Designing a small binder for a cyanobacterial DUF1817 protein

A tryptophan sits on one of the helices of our target, a DUF1817 domain-containing protein from Cyanobacteriota, with leucines, arginines and proline-rich loops nearby. We start with a 70-residue minibinder whose first two helices lie against this surface.

The target: MTRDAFLAWCHPDLLEERLLHASALWQVRAALAASAADVPPPSRWPLSAFEWGGCQLAIASARAAEARPASFRLGERSLRAQLFCLLVPGELVSEAEAIDPLDPRQWRFWLVPFHQLHPERQSIGLSALMRAHGAGLIHEDLAAALHALVP

The starting binder: GLTEEQIEFSLAMFYKFADTFFESGDYDFAGLVLEFLEEFLAENAESPAAREMAERVREFRERYEAEVNQ

The predicted pose of the binder on its target:
Amino acid sequence: MTRDAFLAWCHPDLLEERLLHASALWQVRAALAASAADVPPPSRWPLSAFEWGGCQLAIASARAAEARPASFRLGERSLRAQLFCLLVPGELVSEAEAIDPLDPRQWRFWLVPFHQLHPERQSIGLSALMRAHGAGLIHEDLAAALHALVP
Amino acid sequence: GLTEEQIEFSLAMFYKFADTFFESGDYDFAGLVLEFLEEFLAENAESPAAREMAERVREFRERYEAEVNQ
Repeated sequence: MTRDAFLAWCHPDLLEERLLHASALWQVRAALAASAADVPPPSRWPLSAFEWGGCQLAIASARAAEARPASFRLGERSLRAQLFCLLVPGELVSEAEAIDPLDPRQWRFWLVPFHQLHPERQSIGLSALMRAHGAGLIHEDLAAALHALVP
Repeated sequence: GLTEEQIEFSLAMFYKFADTFFESGDYDFAGLVLEFLEEFLAENAESPAAREMAERVREFRERYEAEVNQ
């Protein structure tokens, strides 16, 4: 692990939140670009949502850190579903591997229709998310999940 | 407030991402990250790392504009 990667791992706020969010959306768009021609431009990001299959999907990102459990803010409940994007460096690569938000192997995803989320919940912690919805998808499976949600 | 190490790391990552997207031809994402980088520079104008990077970012913005406005 380089000094820069170590510092980022030990201090969850070293990776600036806007960059984490942009990286998560880029990973989603990269997955869709391999299977679809109509991926909307990122200029719609300020709403923490993206358009897919004629629907709006909420998107939230978080970074796993040993000192602080990951937690996600839920988007607008009128949207079709919530996508959760977790940056999980080191867990699936060697301990020496640097944090790289552009590496699809460092991410896990959950795609959950809003009717499956508790109606009054404004956020959800990673432990609760995993208990309710499993271990999450790897990047290679994300496009199939998105196509299944919005045929 | 952020520490100087946090500012330096964030600047490096913002620039790396903007440059990576620009060189790959993803001008939508390059532009978005460049905008965030410029905002971050302004928020941390007193930082020595931000001062050192300011000229590189201005030059990058000029290259970006030349490419997308051709």

All structures and effects here come from computation, not experiment. Mutations are always in the binder, and each candidate is compared with the parent sequence, the best design up to that point.

Would Q6R with M13F make the complex more or less stable? Much less stable, the prediction says. In the parent sequence, Q6 rests on the target's L14 and M13 on its P101. The candidate has no reliable binding pose, and we cannot tell which larger side chain is responsible.

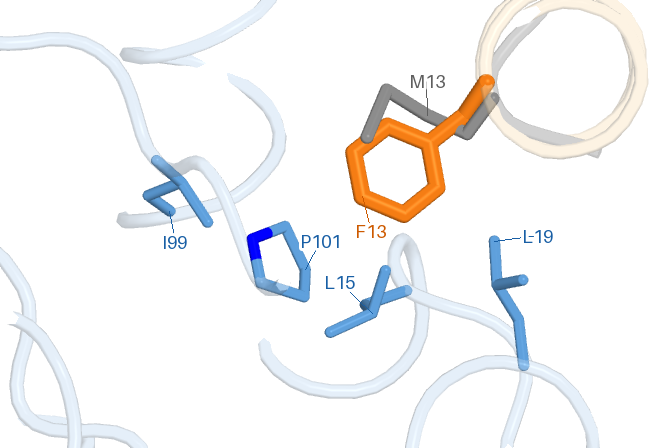
M13F overlaid on the parent's pose near target L19 and P101, with the old side chain gray, the new one orange and target residues blue. The close-ups each come from a single predicted structure, whose polar contacts are dashed; some don't hold up in repeat predictions, and the text doesn't count them.

Would F17M with F36H make the binder better or worse? Far worse in the model, which cannot place it with confidence. F17 lies against target L19, P101 and L102, and F36 against target R18. Trading these rings for a flexible chain and a polar ring may weaken the packing.

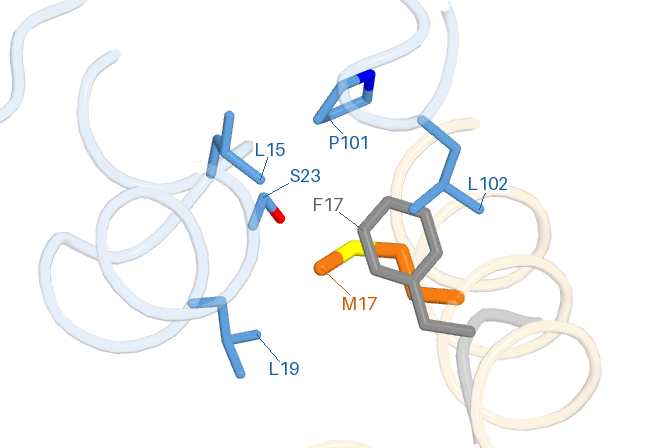
F17M near target L19, P101 and L102.

Does M13F with F36H enhance affinity, reduce it or leave it alone? It sharply reduces predicted affinity. The original contacts, with target P101 and R18 respectively, give way to an uncertain pose. Both mutations have so far appeared only in pairs, so neither can be singled out.

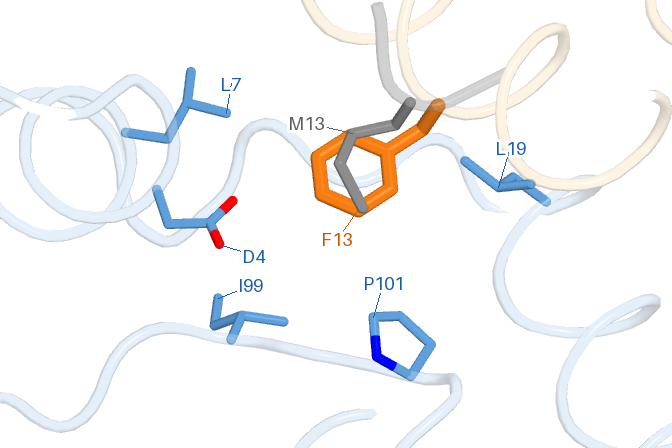
M13F near target L19, I99 and P101.

What do F29L and F40Y together do to stability? The complex is predicted to be more stable. On the second helix, L29 keeps the phenylalanine's contacts with target L25 and W26 but gives up target R29 and P42, while Y40 leaves the target's E16. Binder T20 now reaches target W26, S24 hydrogen-bonds to it, and F21 meets target A22. The binder's S10 hydrogen bond and E43 salt bridge are lost. Perhaps the binder settles more closely around the tryptophan. Both mutations join the parent sequence.

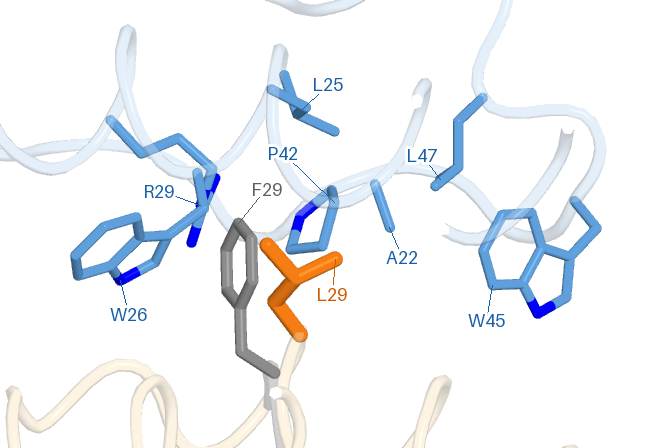
F29L among target L25, W26, R29 and P42.

Is L29D better or worse for binding? It is predicted to be far worse, with no dependable pose. Aspartate puts a charge where leucine covers target L25 and W26, and burying it there is probably costly.

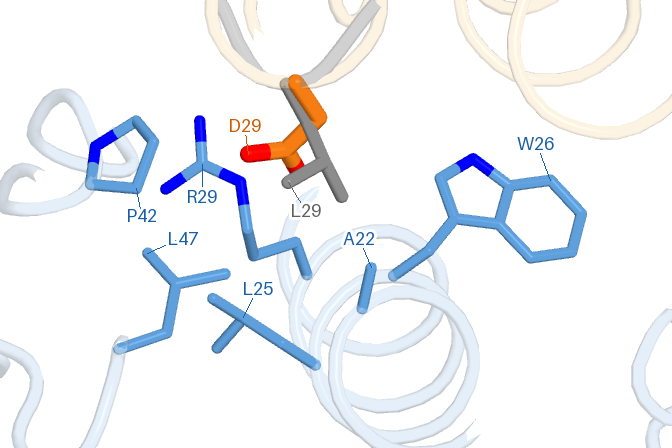
L29D overlaid on the parent's pose beside target L25 and W26.

How should we classify the effect of K16I on affinity? As a large computed reduction. The binder's K16, on the first helix, lies against target L102. Isoleucine might seem a natural partner for leucine, yet no clear pose emerges. The lysine's reach or charge may matter.

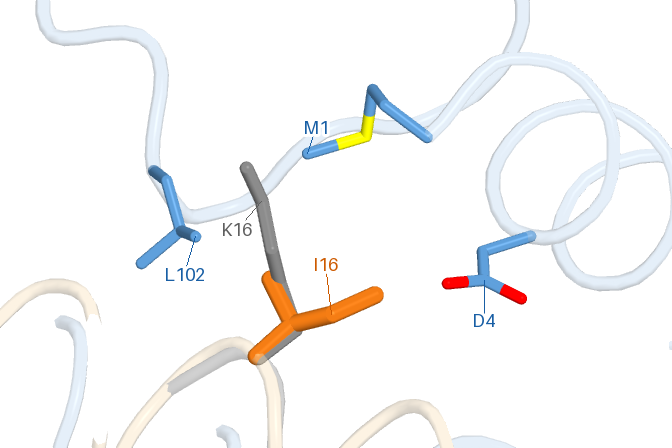
K16I overlaid on the parent's pose near target L102.

Is the complex more or less stable with F21L and L29V? Far less stable as modelled, and the pose becomes uncertain. Binder F21 touches target A22, W26 and L102, and L29 touches target L25 and W26. Shrinking both may leave the tryptophan poorly covered.

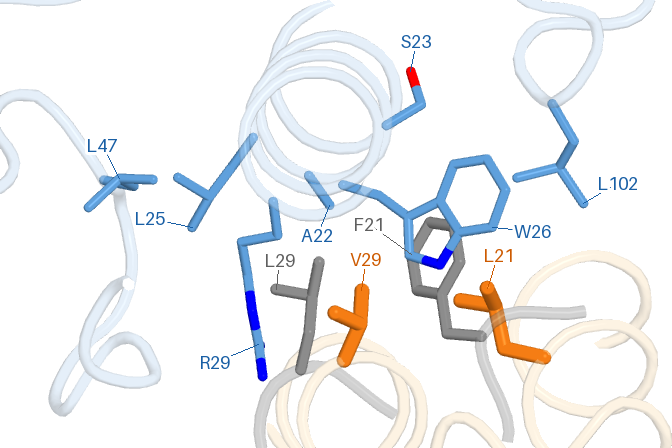
F21L and L29V around target A22, L25 and W26.

Would D28N help binding or hurt it? It hurts badly in the prediction. Asparagine keeps the aspartate's contacts with target P41 and P42 and even adds a hydrogen bond to the P42 backbone. Elsewhere, though, binder Q6, F14 and F36 lose touch with target L14, E16 and W45 respectively. The local gain seems to come at the expense of the wider fit.

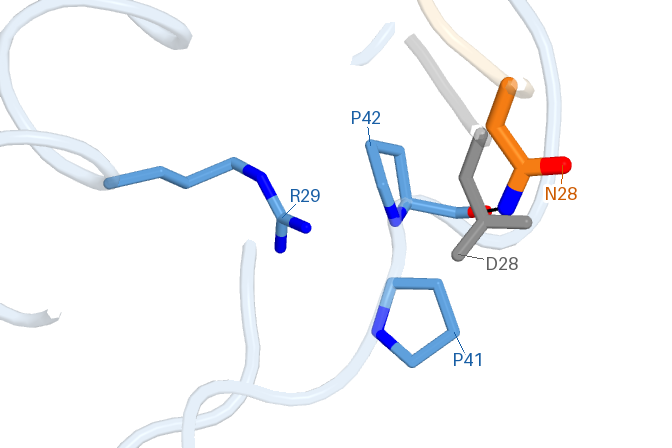
D28N beside target R29, P41 and P42.

Do F9I and T20I together raise or lower affinity? They lower predicted affinity greatly, leaving no trustworthy pose. Binder F9 lies on target D4, A8 and L14, and T20 on target W26 and L102. One site loses a ring and the other a hydroxyl, and either could matter.

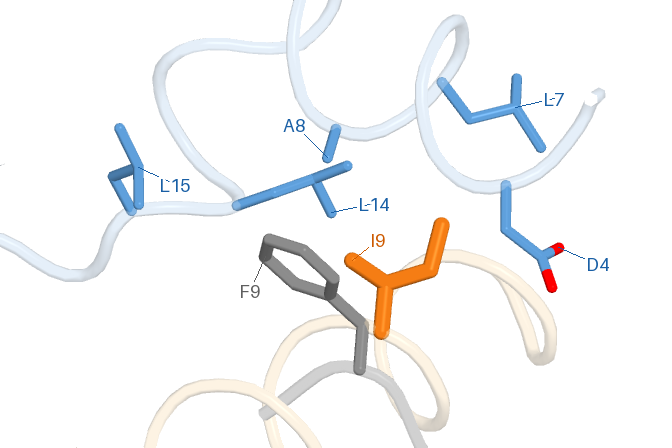
F9I near target D4, A8 and L14.

How stable is the complex with L29Q? Much less stable by the model's estimate, again without a settled pose. Glutamine is uncharged but still polar. Taken with L29D, this suggests that target L25 and W26 need a hydrophobic partner.

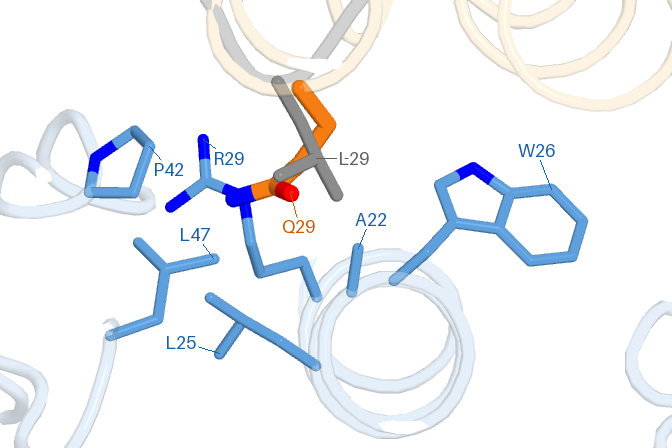
L29Q overlaid on the parent's pose beside target L25 and W26.

Do F14L and L29M make a better binder or a worse one? A far worse one, computationally, with no convincing pose. Binder F14 contacts target E16 and L19, while L29 contacts target L25 and W26. Both replacements are hydrophobic, so size or shape probably counts too, at one site or both.

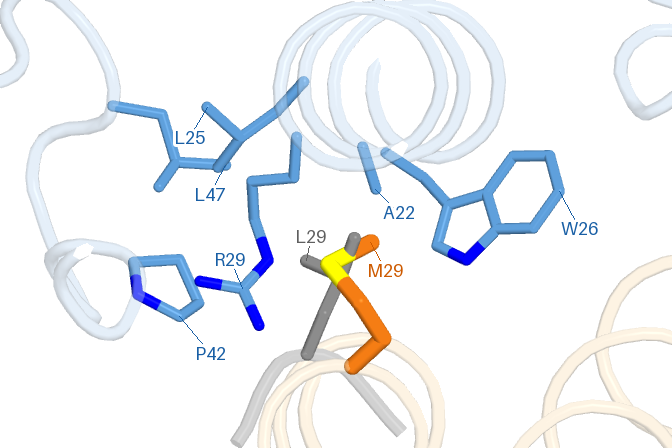
L29M near target A22, L25 and W26.

Is F9Y affinity-enhancing, affinity-reducing or neutral? It is predicted to be affinity-reducing. Tyrosine keeps the contact with target L14 but loses those with target D4 and A8. Its added hydroxyl may push the ring out of position.

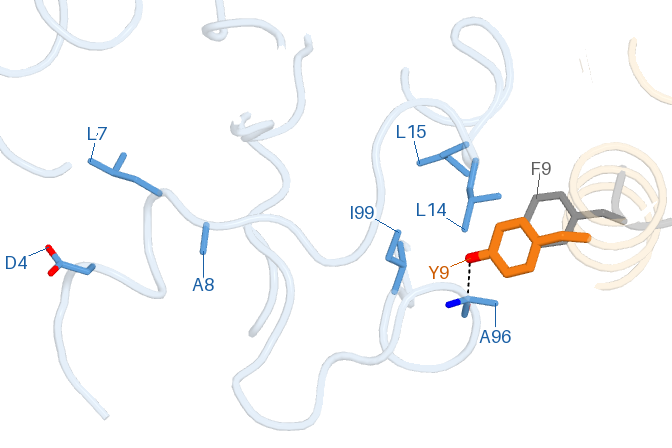
F9Y near target D4, A8 and L14.

Would K16R with V33L stabilize or destabilize the complex? The pair is predicted to stabilize it. R16 keeps the contact with target L102 and adds a salt bridge to target D100. Where V33 only grazes target L19 and A22, the longer leucine sits against target L19 and W45. Binder F9 also shifts from target L14 toward A5. Either mutation could explain the gain, and both enter the parent sequence.

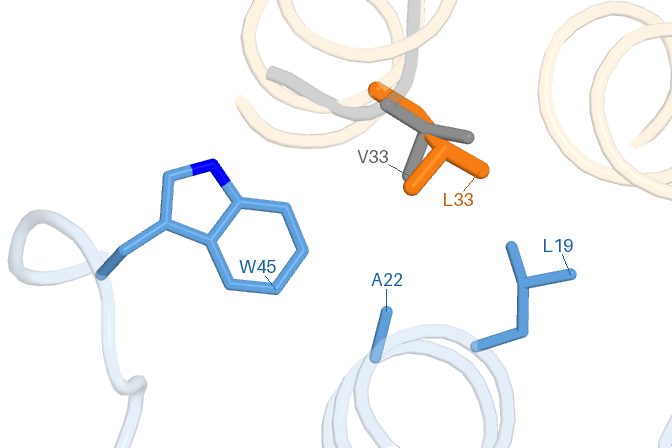
V33L among target L19, A22 and W45.

Is the binder better or worse with M13F alone? Neither, as predicted binding stays about the same. In this parent sequence M13 touches the target's M1, and phenylalanine adds target W9. The backbone of binder L32 gains a hydrogen bond to target W45, while binder D26 loses its packing against target W26. These changes may cancel, and M13 stays.

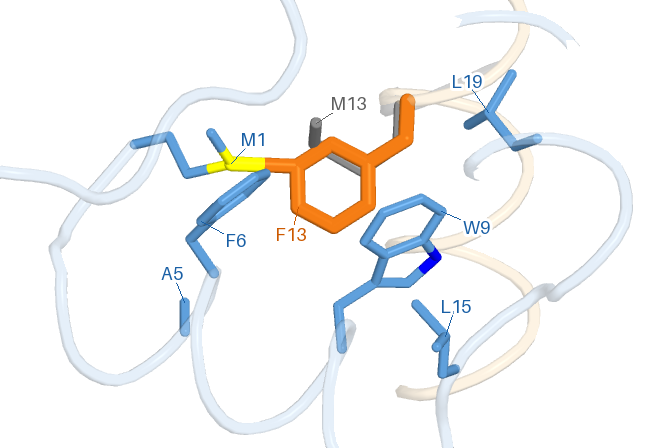
M13F near target M1 and W9.

Which way does F21Y move affinity? Steeply down in the prediction, and the pose is no longer reliable. Binder F21 now fits against target A22, S23 and W26. That spot may have neither room nor a suitable partner for a hydroxyl.

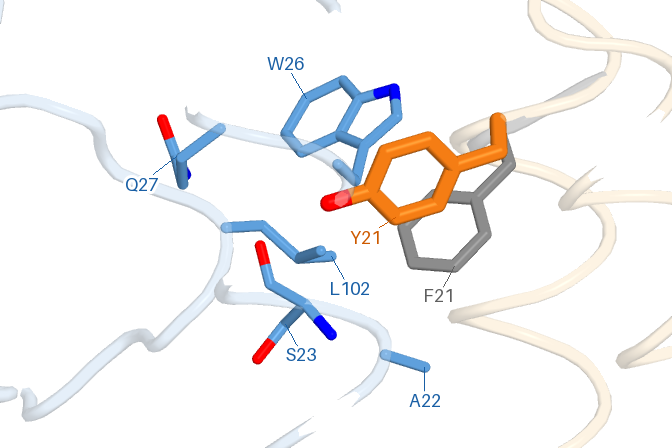
F21Y overlaid on the parent's pose near target A22, S23 and W26.

Would D26N with D28Y leave the complex more or less stable? Far less stable, says the model, which finds no firm pose. The binder's D26, in the loop between the helices, touches target W26 and forms a salt bridge with target R29. Asparagine cannot supply that charge, and tyrosine adds bulk where D28 meets target P41 and P42. Either could be costly.

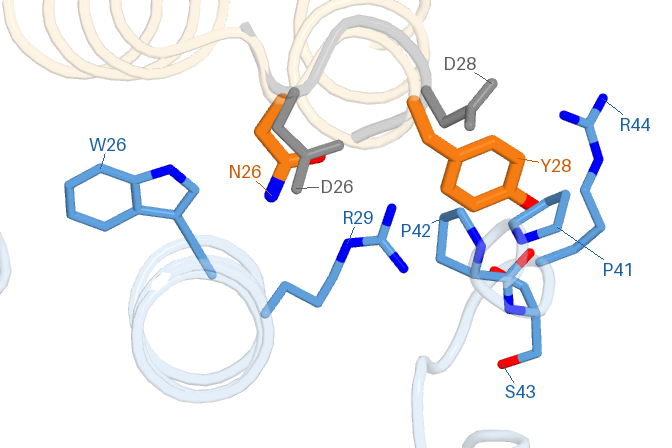
D26N and D28Y overlaid on the parent's pose near target W26, R29, P41 and P42.

With F14W, would the binder hold the target more tightly or more loosely? More tightly, according to the prediction. In this parent sequence, binder F14 contacts only target L19. Tryptophan keeps that contact and extends to target R18 and W45, so its broader ring probably fills space that phenylalanine leaves open. The mutation is kept.

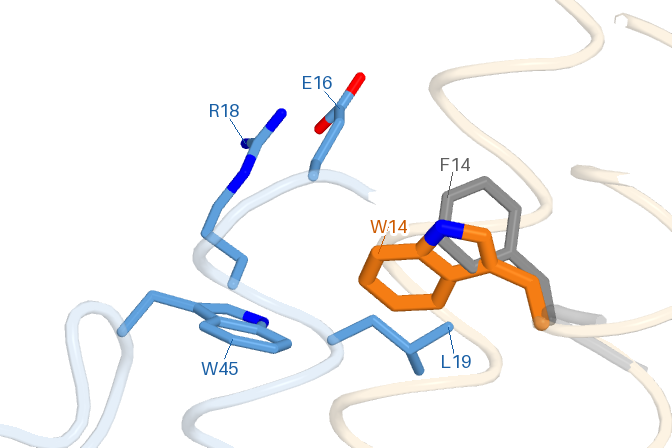
F14W among target R18, L19 and W45.

That candidate is the best overall. It carries F14W, K16R, F29L, V33L and F40Y, has a confidently modelled interface, and is predicted to bind far better than the starting design.

Its sequence: GLTEEQIEFSLAMWYRFADTFFESGDYDLAGLLLEFLEEYLAENAESPAAREMAERVREFRERYEAEVNQ

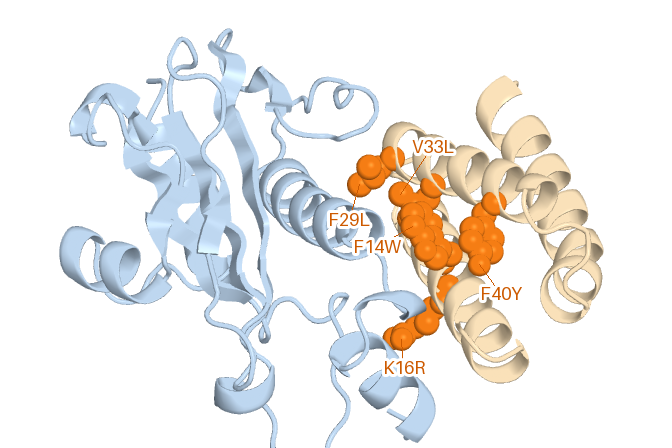
The final complex, with the target pale blue, the binder pale orange and side chains that differ from the start shown as orange spheres.

So what does this target want? Around its W26, the predictions favor a close, largely hydrophobic fit from the binder's F21 and L29, supported by T20 and a hydrogen bond from S24. Around the target's R18, L19 and W45, they favor tryptophan at binder position 14, with F17, L32, L33 and F36 packing nearby. Charged partners complete the modelled interface: binder R16 with target D100, D26 with target R29, and E35 with target R44. The evidence for R16, L29 and L33 as improvements comes only from paired mutations.

The predictions argue against polar side chains at binder position 29, tyrosine at 9 or 21, isoleucine at 16, and asparagine in place of D28. They favor a good fit across the whole site over any single added contact.